User: What is the target, and where does the antibody sit?

Expert: It is the sulfur carrier subunit of molybdopterin synthase from Gammaproteobacteria. The modelled site spans its C-terminal tail, neighbouring strands and loops, and a helix near the N-terminus. Structures and outcomes here are all computational predictions, with no experimental measurements behind them.

User: The target sequence is: MACIKFFASLREQLKCAEMEIHIPSNADVTWLIEHLVSQHSDWQEALQRKDLLVAVNQTLCSKQAPISNTDEIALFPPVTGG

The starting Fv, numbered sequentially along each chain, is: VH: QVQLTESGPGLVAPSQSLSITCTVSGFSIADSFFHWVRQPPGKGLEWLVVILVIRISAYNSALKSRLSISKDNSKSQVFLKMNSLQTDDTAMYYCARAEDDPYWGQGTTLTVSS VL: DIELTQSPATLSVTPGDSVSLSCRASQSVDSSAHWYQQKSHESPRLLIKYVSQSESGIPSRFSGSGSGTDFTLSINSVETEDFGMYFCQQSHYGDITFGGGTKLEIK

The predicted pose of the binder on its target:
């Protein structure tokens, strides 16, 4: 089971700090986001933003990054660029 | 009230290292995102680095080998280190919160000169 | 790296004129484009986030538009306090870059 963590205002919007998800073979972050929305339809607005930030094992990456059941996946709200 | 204040050495010789501190008041920094941005005299803004949480950051790729960022939540401080300074690193250095409610510090000037 | 090209470099106007500032990205940044104002001797100030969303406290004469690679900041009826530098900025994937800036001068 991969560990999914939600940070900052995203954690507050979802009312969820972390959860565990089984990752199928050949899945990527895009699959994970779609899977989470399919199980929590009220999360669609927060999670399907194009500028949502993702880190896999503490490295920021694209939504095309491959994931597995050994990964820690962190989701963050967008930054405005400072 | 929210305040970000940069402090640094002011004047540094070439080849030495920069260490500057952003001191934050008015909110907890543990769950906040921060940028460092610099501006050479008379020029535009150059993004250096962002830190999201203690161990997750992203760097300007051209400068990555010379930069590191960290934060100390208990001191309410964000730190920037830059190695191998050259005269073209002379600039105003800003820290900024990188979220829906952005705050910028006043900046601190670094001059790299022999 | 995503480059942002701003035009014009300098724009000289009389108060009351309406103007548009252009920002073009070298590749799509979707809606992750933002506009900053910087007055002389001040820190940058966020005006518009995500193409068209005004920041709290920004006068309604500032508006943003565009998508993908082409973005515009519009200032309807420029006021004397509006002179200064304007920067566009993109934040796609946390890969942050700024445009070179447009100087707005008041005649």
């Amino acid at each position: 089971m991969a560990c999914i963590k939600f940070f900052a205002s995203l954690r507050e919007q979802l009312k969820c700090a972390e959860m565990e998800i089984h990752i199928p073979s050949n899945a990527d972050v895009t699959w994970l986001i779609e899977h989470l929305v399919s199980q929590h339809s009220d999360w669609q607005e927060a999670l399907q933003r194009k500028d949502l930030l993702v880190a896999v094992n503490q490295t920021l990456c694209s939504k095309q990054a491959p994931i597995s059941n050994t990964d820690e996946i962190a989701l963050f709200p967008p930054v405005t660029g400072g | 009230q929210v305040q970000l204040t940069e402090s640094g050495p002011g004047l540094v010789a070439p080849s030495q290292s920069l260490s500057i501190t952003c001191t934050v008041s008015g909110f907890s920094i543990a769950d906040s995102f921060f940028h460092w941005v610099r501006q050479p005299p008379g020029k535009g803004l150059e993004w250096l680095v962002v830190i999201l949480v203690i161990r997750i950051s992203a760097y300007n790729s051209a400068l990555k080998s010379r930069l590191s960022i960290s934060k100390d939540n208990s001191k309410s401080q964000v730190f920037l280190k830059m190695n191998s300074l050259q005269t073209d690193d002379t600039a105003m250095y800003y820290c900024a919160r990188a979220e829906d409610d952005p705050y910028w510090g006043q900046g601190t000037t670094l001059t790299v000169s022999s | 790296d995503i480059e942002l090209t701003q035009s014009p470099a300098t724009l000289s106007v009389t108060p009351g004129d309406s103007v548009s500032l252009s920002c073009r990205a070298s590749q799509s940044v979707d809606s992750s484009a933002h506009w900053y104002q910087q007055k002389s001797h001040e820190s940058p100030r966020l005006l518009i986030k995500y193409v068209s969303q005004s920041e709290s406290g920004i006068p309604s004469r500032f508006s943003g538009s565009g998508s993908g690679t082409d973005f515009t900041l519009s200032i309807n009826s420029v006021e004397t306090e509006d002179f200064g530098m304007y920067f566009c900025q993109q934040s796609h994937y946390g890969d942050i870059t700024f445009g070179g800036g447009t100087k707005l001068e008041i005649k």

What happens with leucine in place of heavy-chain Phe33, isoleucine in place of light-chain Asp30 and phenylalanine in place of light-chain Ser32?

Expert: This trial is predicted to diminish binding sharply against the starting baseline, and yields no reliable pose. Phe33, in CDR-H1, lies against target Ala8, Phe76, Pro77 and Val79, a nonpolar patch that leucine may cover less fully. The light-chain originals only graze the target.

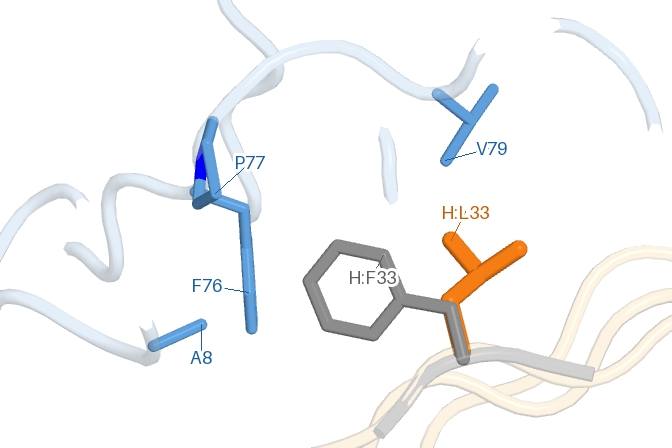
Leucine in place of heavy-chain Phe33, overlaid on the baseline pose near target Phe76 and Val79, with the old side chain gray, the new orange and target residues blue. Here and below, any dashes link polar atoms that lie close in one sampled model; the text follows the consensus of the predictions, so the two can differ.

User: And heavy-chain methionine in place of Phe33, valine in place of Leu52 and leucine in place of Ile56?

Expert: They come out behind in the prediction, with placement uncertain. All three originals touch target Phe76, so hydrophobicity alone may not replace their shapes.

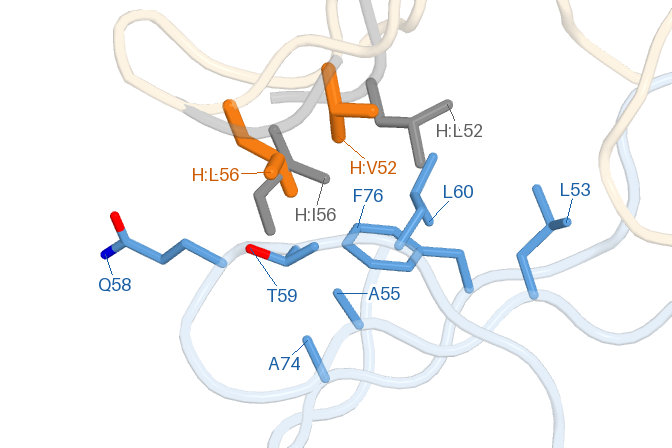
Heavy-chain Val52 and Leu56 overlaid on the baseline pose, near target Leu60 and Phe76.

User: What about phenylalanine in place of heavy-chain Leu52, leucine in place of heavy-chain Pro102 and arginine in place of light-chain Tyr50?

Expert: These are predicted to destabilize the complex greatly. No dependable pose emerges, but a ring could crowd target Leu60 and Phe76, where Leu52 rests in CDR-H2. Tyr50's packing against target Asp51 is also at stake; Pro102 has no steady contact.

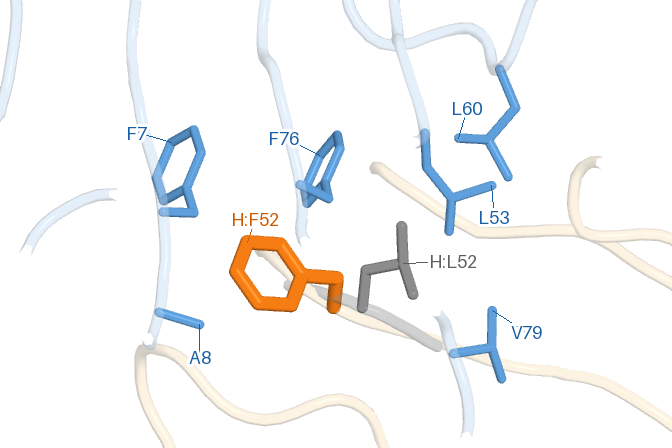
Phenylalanine in place of heavy-chain Leu52, near target Leu60 and Phe76.

User: How about glycine in place of heavy-chain Ser57, asparagine in place of light-chain Asp30 and tryptophan in place of light-chain Tyr50?

Expert: Predicted binding is essentially unchanged, so the baseline stays. Trp50, in CDR-L2, trades target Asp51 for Pro78, Val79 and Thr80, perhaps an even exchange. The other positions make little contact before or after.

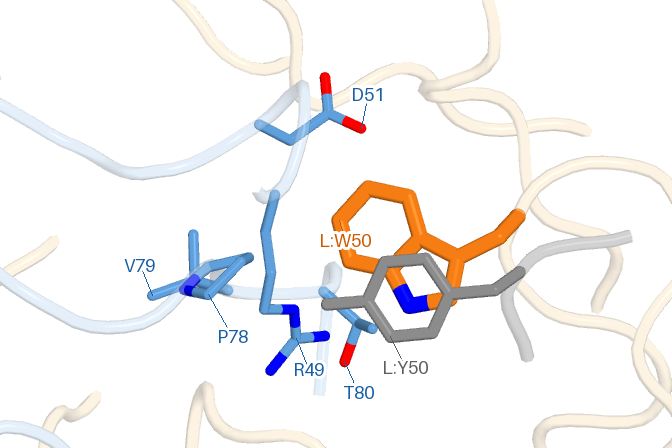
Tryptophan in place of light-chain Tyr50, near target Asp51, Pro78, Val79 and Thr80.

User: And valine in place of heavy-chain Phe33, tyrosine in place of light-chain Asp30 and aspartate in place of light-chain Ser91?

Expert: The variant comes out far behind in the prediction, without a trustworthy pose. Valine removes the ring, while aspartate may bury a charge where Ser91 hydrogen-bonds to target Val79's backbone.

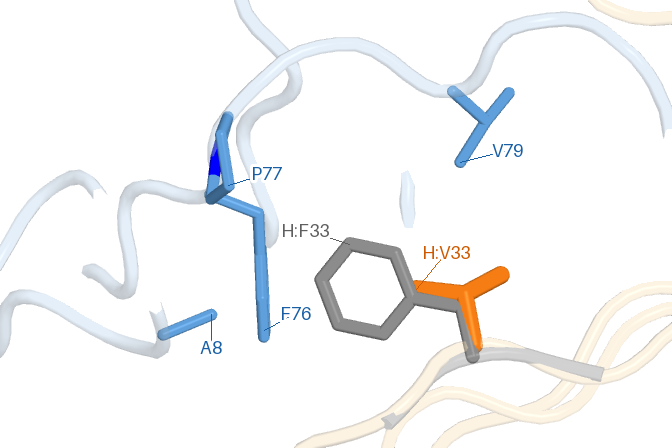
Valine in place of heavy-chain Phe33, overlaid on the baseline pose near target Phe76 and Val79.

User: What about tyrosine in place of heavy-chain Asp100, alanine in place of light-chain Ser32 and leucine in place of light-chain His92?

Expert: Together they are predicted to boost binding, and become the baseline. Asp100, in CDR-H3, only brushed target Thr80; tyrosine packs against target Ala8 and Ser9 and hydrogen-bonds to Glu12. Leu92 gains packing on target Lys50 and Asp51, while Ala32 stays peripheral. Either new foothold could contribute.

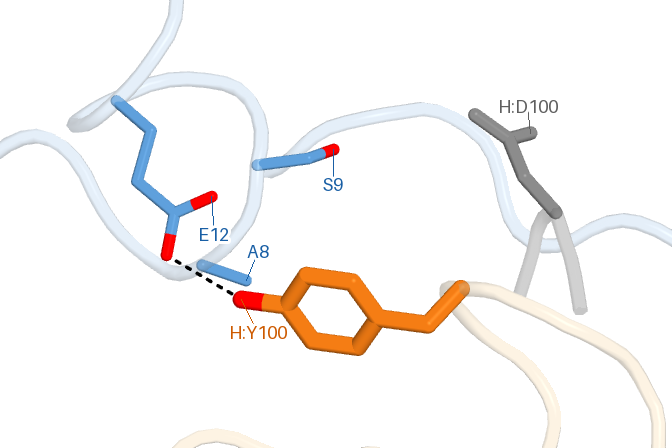
Tyrosine in place of heavy-chain Asp100, with the old binder overlaid on the new pose, near target Ala8, Ser9 and Glu12.

User: And proline in place of heavy-chain Phe33, glycine in place of heavy-chain Arg55 and phenylalanine in place of light-chain Tyr93?

Expert: The prediction puts them behind. Pro33 keeps only target Val79, Gly55 loses target Gln58, and Phe93 gives up glancing contacts. The lost packing plausibly explains it.

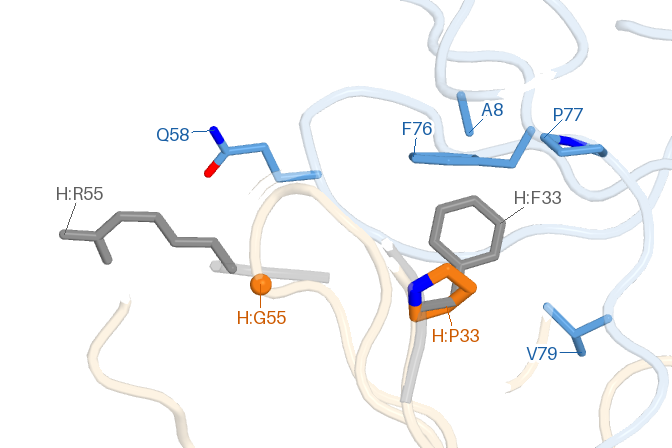
Heavy-chain Pro33 and Gly55, near target Gln58, Phe76 and Val79.

User: How about leucine in place of heavy-chain Tyr100, arginine in place of light-chain Asp30 and glycine in place of light-chain Tyr50?

Expert: Binding is predicted to diminish greatly. Leucine cannot keep the hydrogen bond to target Glu12, Arg30 brings positive charge beside target Lys50, and glycine forfeits the bonds Tyr50 makes to target Arg49 and Asp51 in this baseline. Each could hurt.

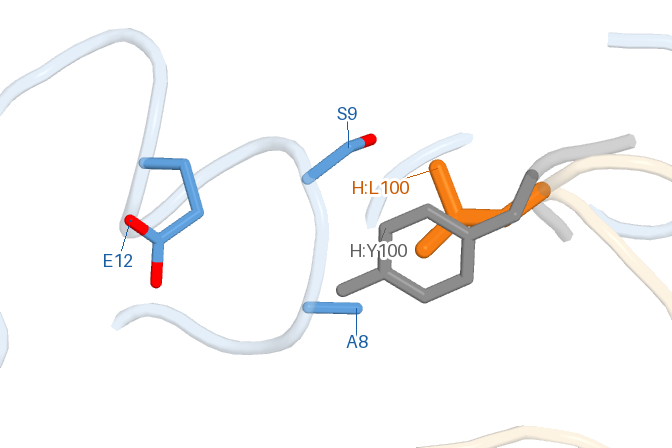
Leucine in place of heavy-chain Tyr100, near target Ala8, Ser9 and Glu12.

User: And tyrosine in place of heavy-chain Glu99 with aspartate in place of light-chain Tyr50?

Expert: The pair is predicted to destabilize the complex. Tyr99 keeps target Ser9 and Pro77 and gains Ala8, which heavy-chain Tyr100 loses. Asp50 forms a salt bridge with target Arg49 but sits near target Asp51, where repulsion may offset it.

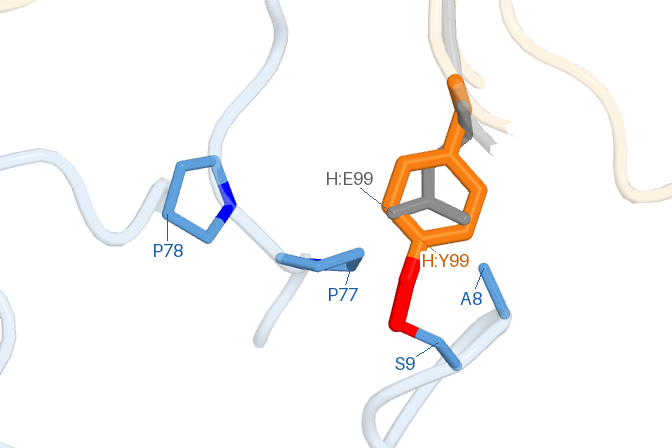
Tyrosine in place of heavy-chain Glu99, near target Ala8, Ser9 and Pro77.

User: What about heavy-chain lysine in place of Arg55, asparagine in place of Ser57 and valine in place of Glu99?

Expert: This trial comes out far behind in the prediction, its pose unresolved. Valine cannot make Glu99's side-chain hydrogen bond to target Ser9, one possible cause. Arg55 touches target Gln58, while Ser57 is marginal.

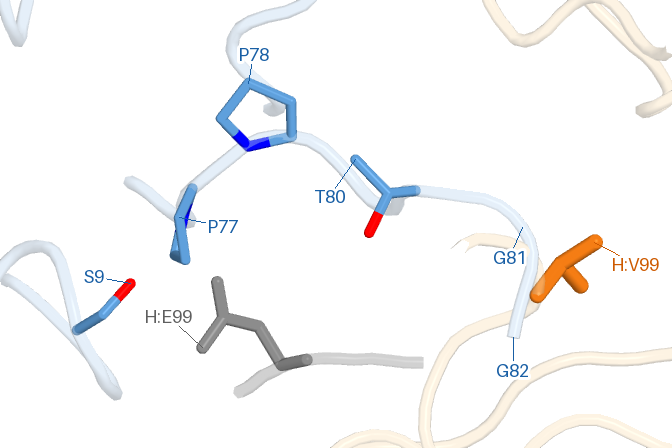
Valine in place of heavy-chain Glu99, overlaid on the baseline pose near target Ser9 and Pro77.

User: And alanine in place of heavy-chain Arg97, tyrosine in place of light-chain His34 and isoleucine in place of light-chain Ser91?

Expert: They are predicted to destabilize the complex severely. Ile91 packs against target Thr80 but loses serine's bond to target Val79. Tyr34 bonds to target Asp51 as light-chain Tyr50 lets go, and heavy-chain Tyr100 loses its bond to target Glu12. Position 97 remains marginal, so added bulk beside the tail may be shifting the fit.

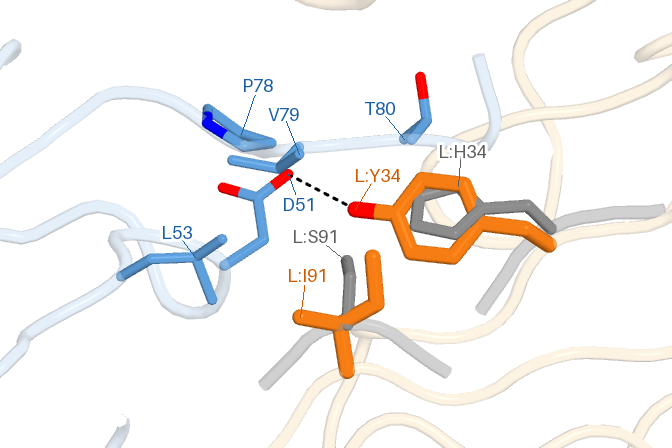
Light-chain Ile91 and Tyr34, with the old binder overlaid on the new pose, near target Asp51, Val79 and Thr80.

User: How about light-chain threonine in place of Tyr93 and alanine in place of Gly94?

Expert: This pair comes out ahead in the prediction and becomes the baseline. Both CDR-L3 originals only skimmed the target. Alanine's methyl now rests on target Leu53, and the smaller threonine may make room, although some contacts elsewhere disappear.

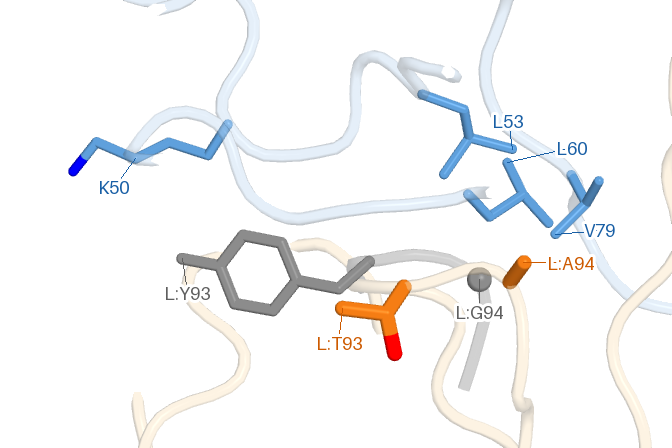
Light-chain Thr93 and Ala94, near target Leu53 and Val79.

User: And heavy-chain lysine in place of Arg55, threonine in place of Ala98 and aspartate in place of Glu99?

Expert: They come out level in the prediction and are not kept. Lys55 retains target Gln58, Thr98 adds a hydrogen bond to target Val79's backbone, and Asp99 still bonds to target Ser9. Lost contacts with target Pro77 and Gly82 may cancel the gains.

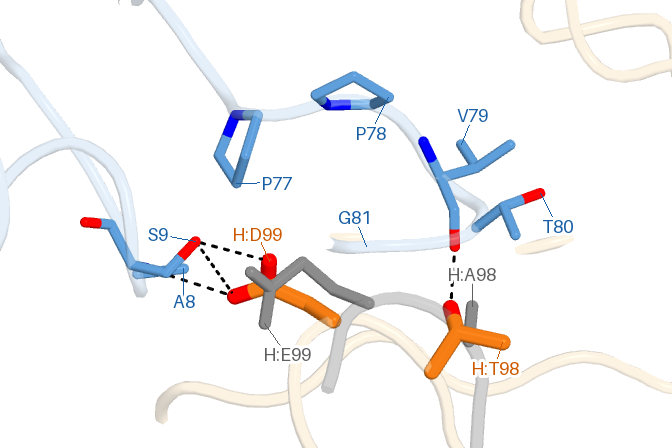
Heavy-chain Thr98 and Asp99, near target Ser9, Pro77 and Val79.

User: What about heavy-chain methionine in place of Ile29 and aspartate in place of Glu99?

Expert: Predicted binding holds steady, as does the baseline. Position 29 has no steady target contact either way. The shorter Asp99 loses its bond to target Ser9 without evident cost, so that bond alone probably does not explain the Val99 variant's result.

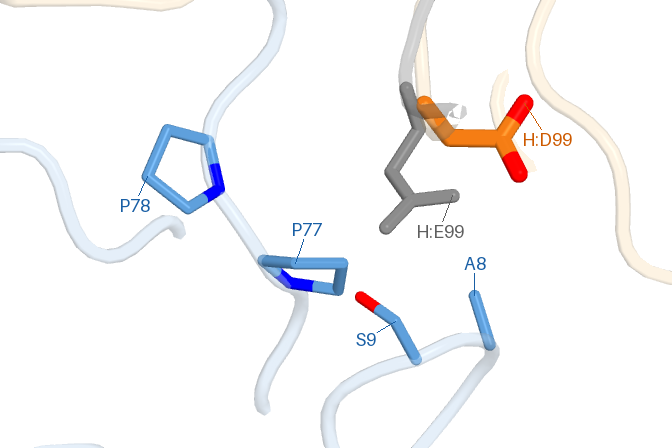
Aspartate in place of heavy-chain Glu99, near target Ser9 and Pro77.

User: And heavy-chain lysine in place of Arg55, valine in place of Ile56 and threonine in place of Ala98?

Expert: These are predicted to stabilize the complex, making a new baseline. Lys55 keeps target Gln58, and Val56 retains isoleucine's partners, target Ala55, Gln58, Leu60 and Phe76. Thr98 again bonds to target Val79's backbone, while Gly82 contacts fade. Since Lys55 and Thr98 also appear in a level trial, having Val56 or keeping Glu99 may matter; the contacts do not settle it.

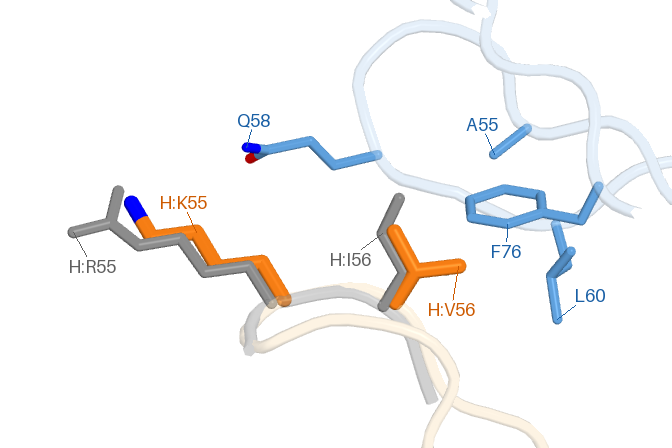
Heavy-chain Lys55 and Val56, near target Ala55, Gln58, Leu60 and Phe76.

User: How about leucine in place of heavy-chain Lys55, asparagine in place of heavy-chain Val56 and phenylalanine in place of light-chain Ser91?

Expert: Binding is predicted to diminish steeply, with no credible pose. Asparagine brings a polar group to a largely nonpolar patch, and phenylalanine cannot keep Ser91's hydrogen bond, now to target Thr80.

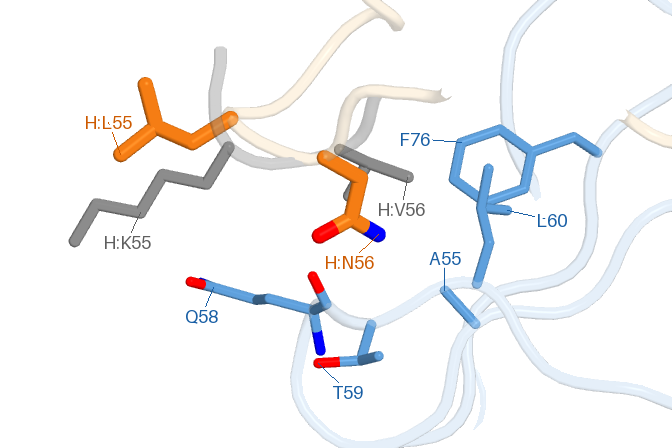
Heavy-chain Leu55 and Asn56 overlaid on the baseline pose, near target Gln58, Leu60 and Phe76.

User: Which design is best overall?

Expert: The current baseline comes out far ahead of the start in the prediction, with a confidently modelled interface. It carries heavy-chain Lys55, Val56, Thr98 and Tyr100, and light-chain Ala32, Leu92, Thr93 and Ala94.

Its sequence is: VH: QVQLTESGPGLVAPSQSLSITCTVSGFSIADSFFHWVRQPPGKGLEWLVVILVIKVSAYNSALKSRLSISKDNSKSQVFLKMNSLQTDDTAMYYCARTEYDPYWGQGTTLTVSS VL: DIELTQSPATLSVTPGDSVSLSCRASQSVDSAAHWYQQKSHESPRLLIKYVSQSESGIPSRFSGSGSGTDFTLSINSVETEDFGMYFCQQSLTADITFGGGTKLEIK

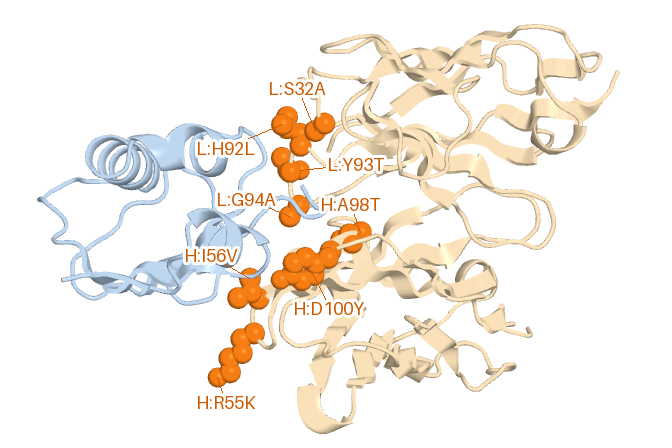
The final complex, target pale blue and binder pale orange, with side chains that differ from the start as orange spheres.

User: What does this target want from a binder?

Expert: The predictions favor nonpolar cover over target Leu60, Phe76 and Val79, using heavy-chain Phe33's ring and aliphatic Leu52, Val53 and Val56. Along the tail, they favor small hydroxyl side chains at heavy-chain 98 and light-chain 91. Around the rim, they favor tyrosines at heavy-chain 100 and light-chain 50 for hydrogen bonds, acids at heavy-chain 31 and light-chain 30 facing target Arg11 and Lys50, and an acid at heavy-chain 99 near target Ser9. Compact light-chain Thr93 and Ala94 suit target Leu53.

They argue against removing heavy-chain Phe33's ring, putting bulk or charge at light-chain 91, and placing like charges beside target Lys50 or Asp51. Because swaps come in groups, each preference remains an inference.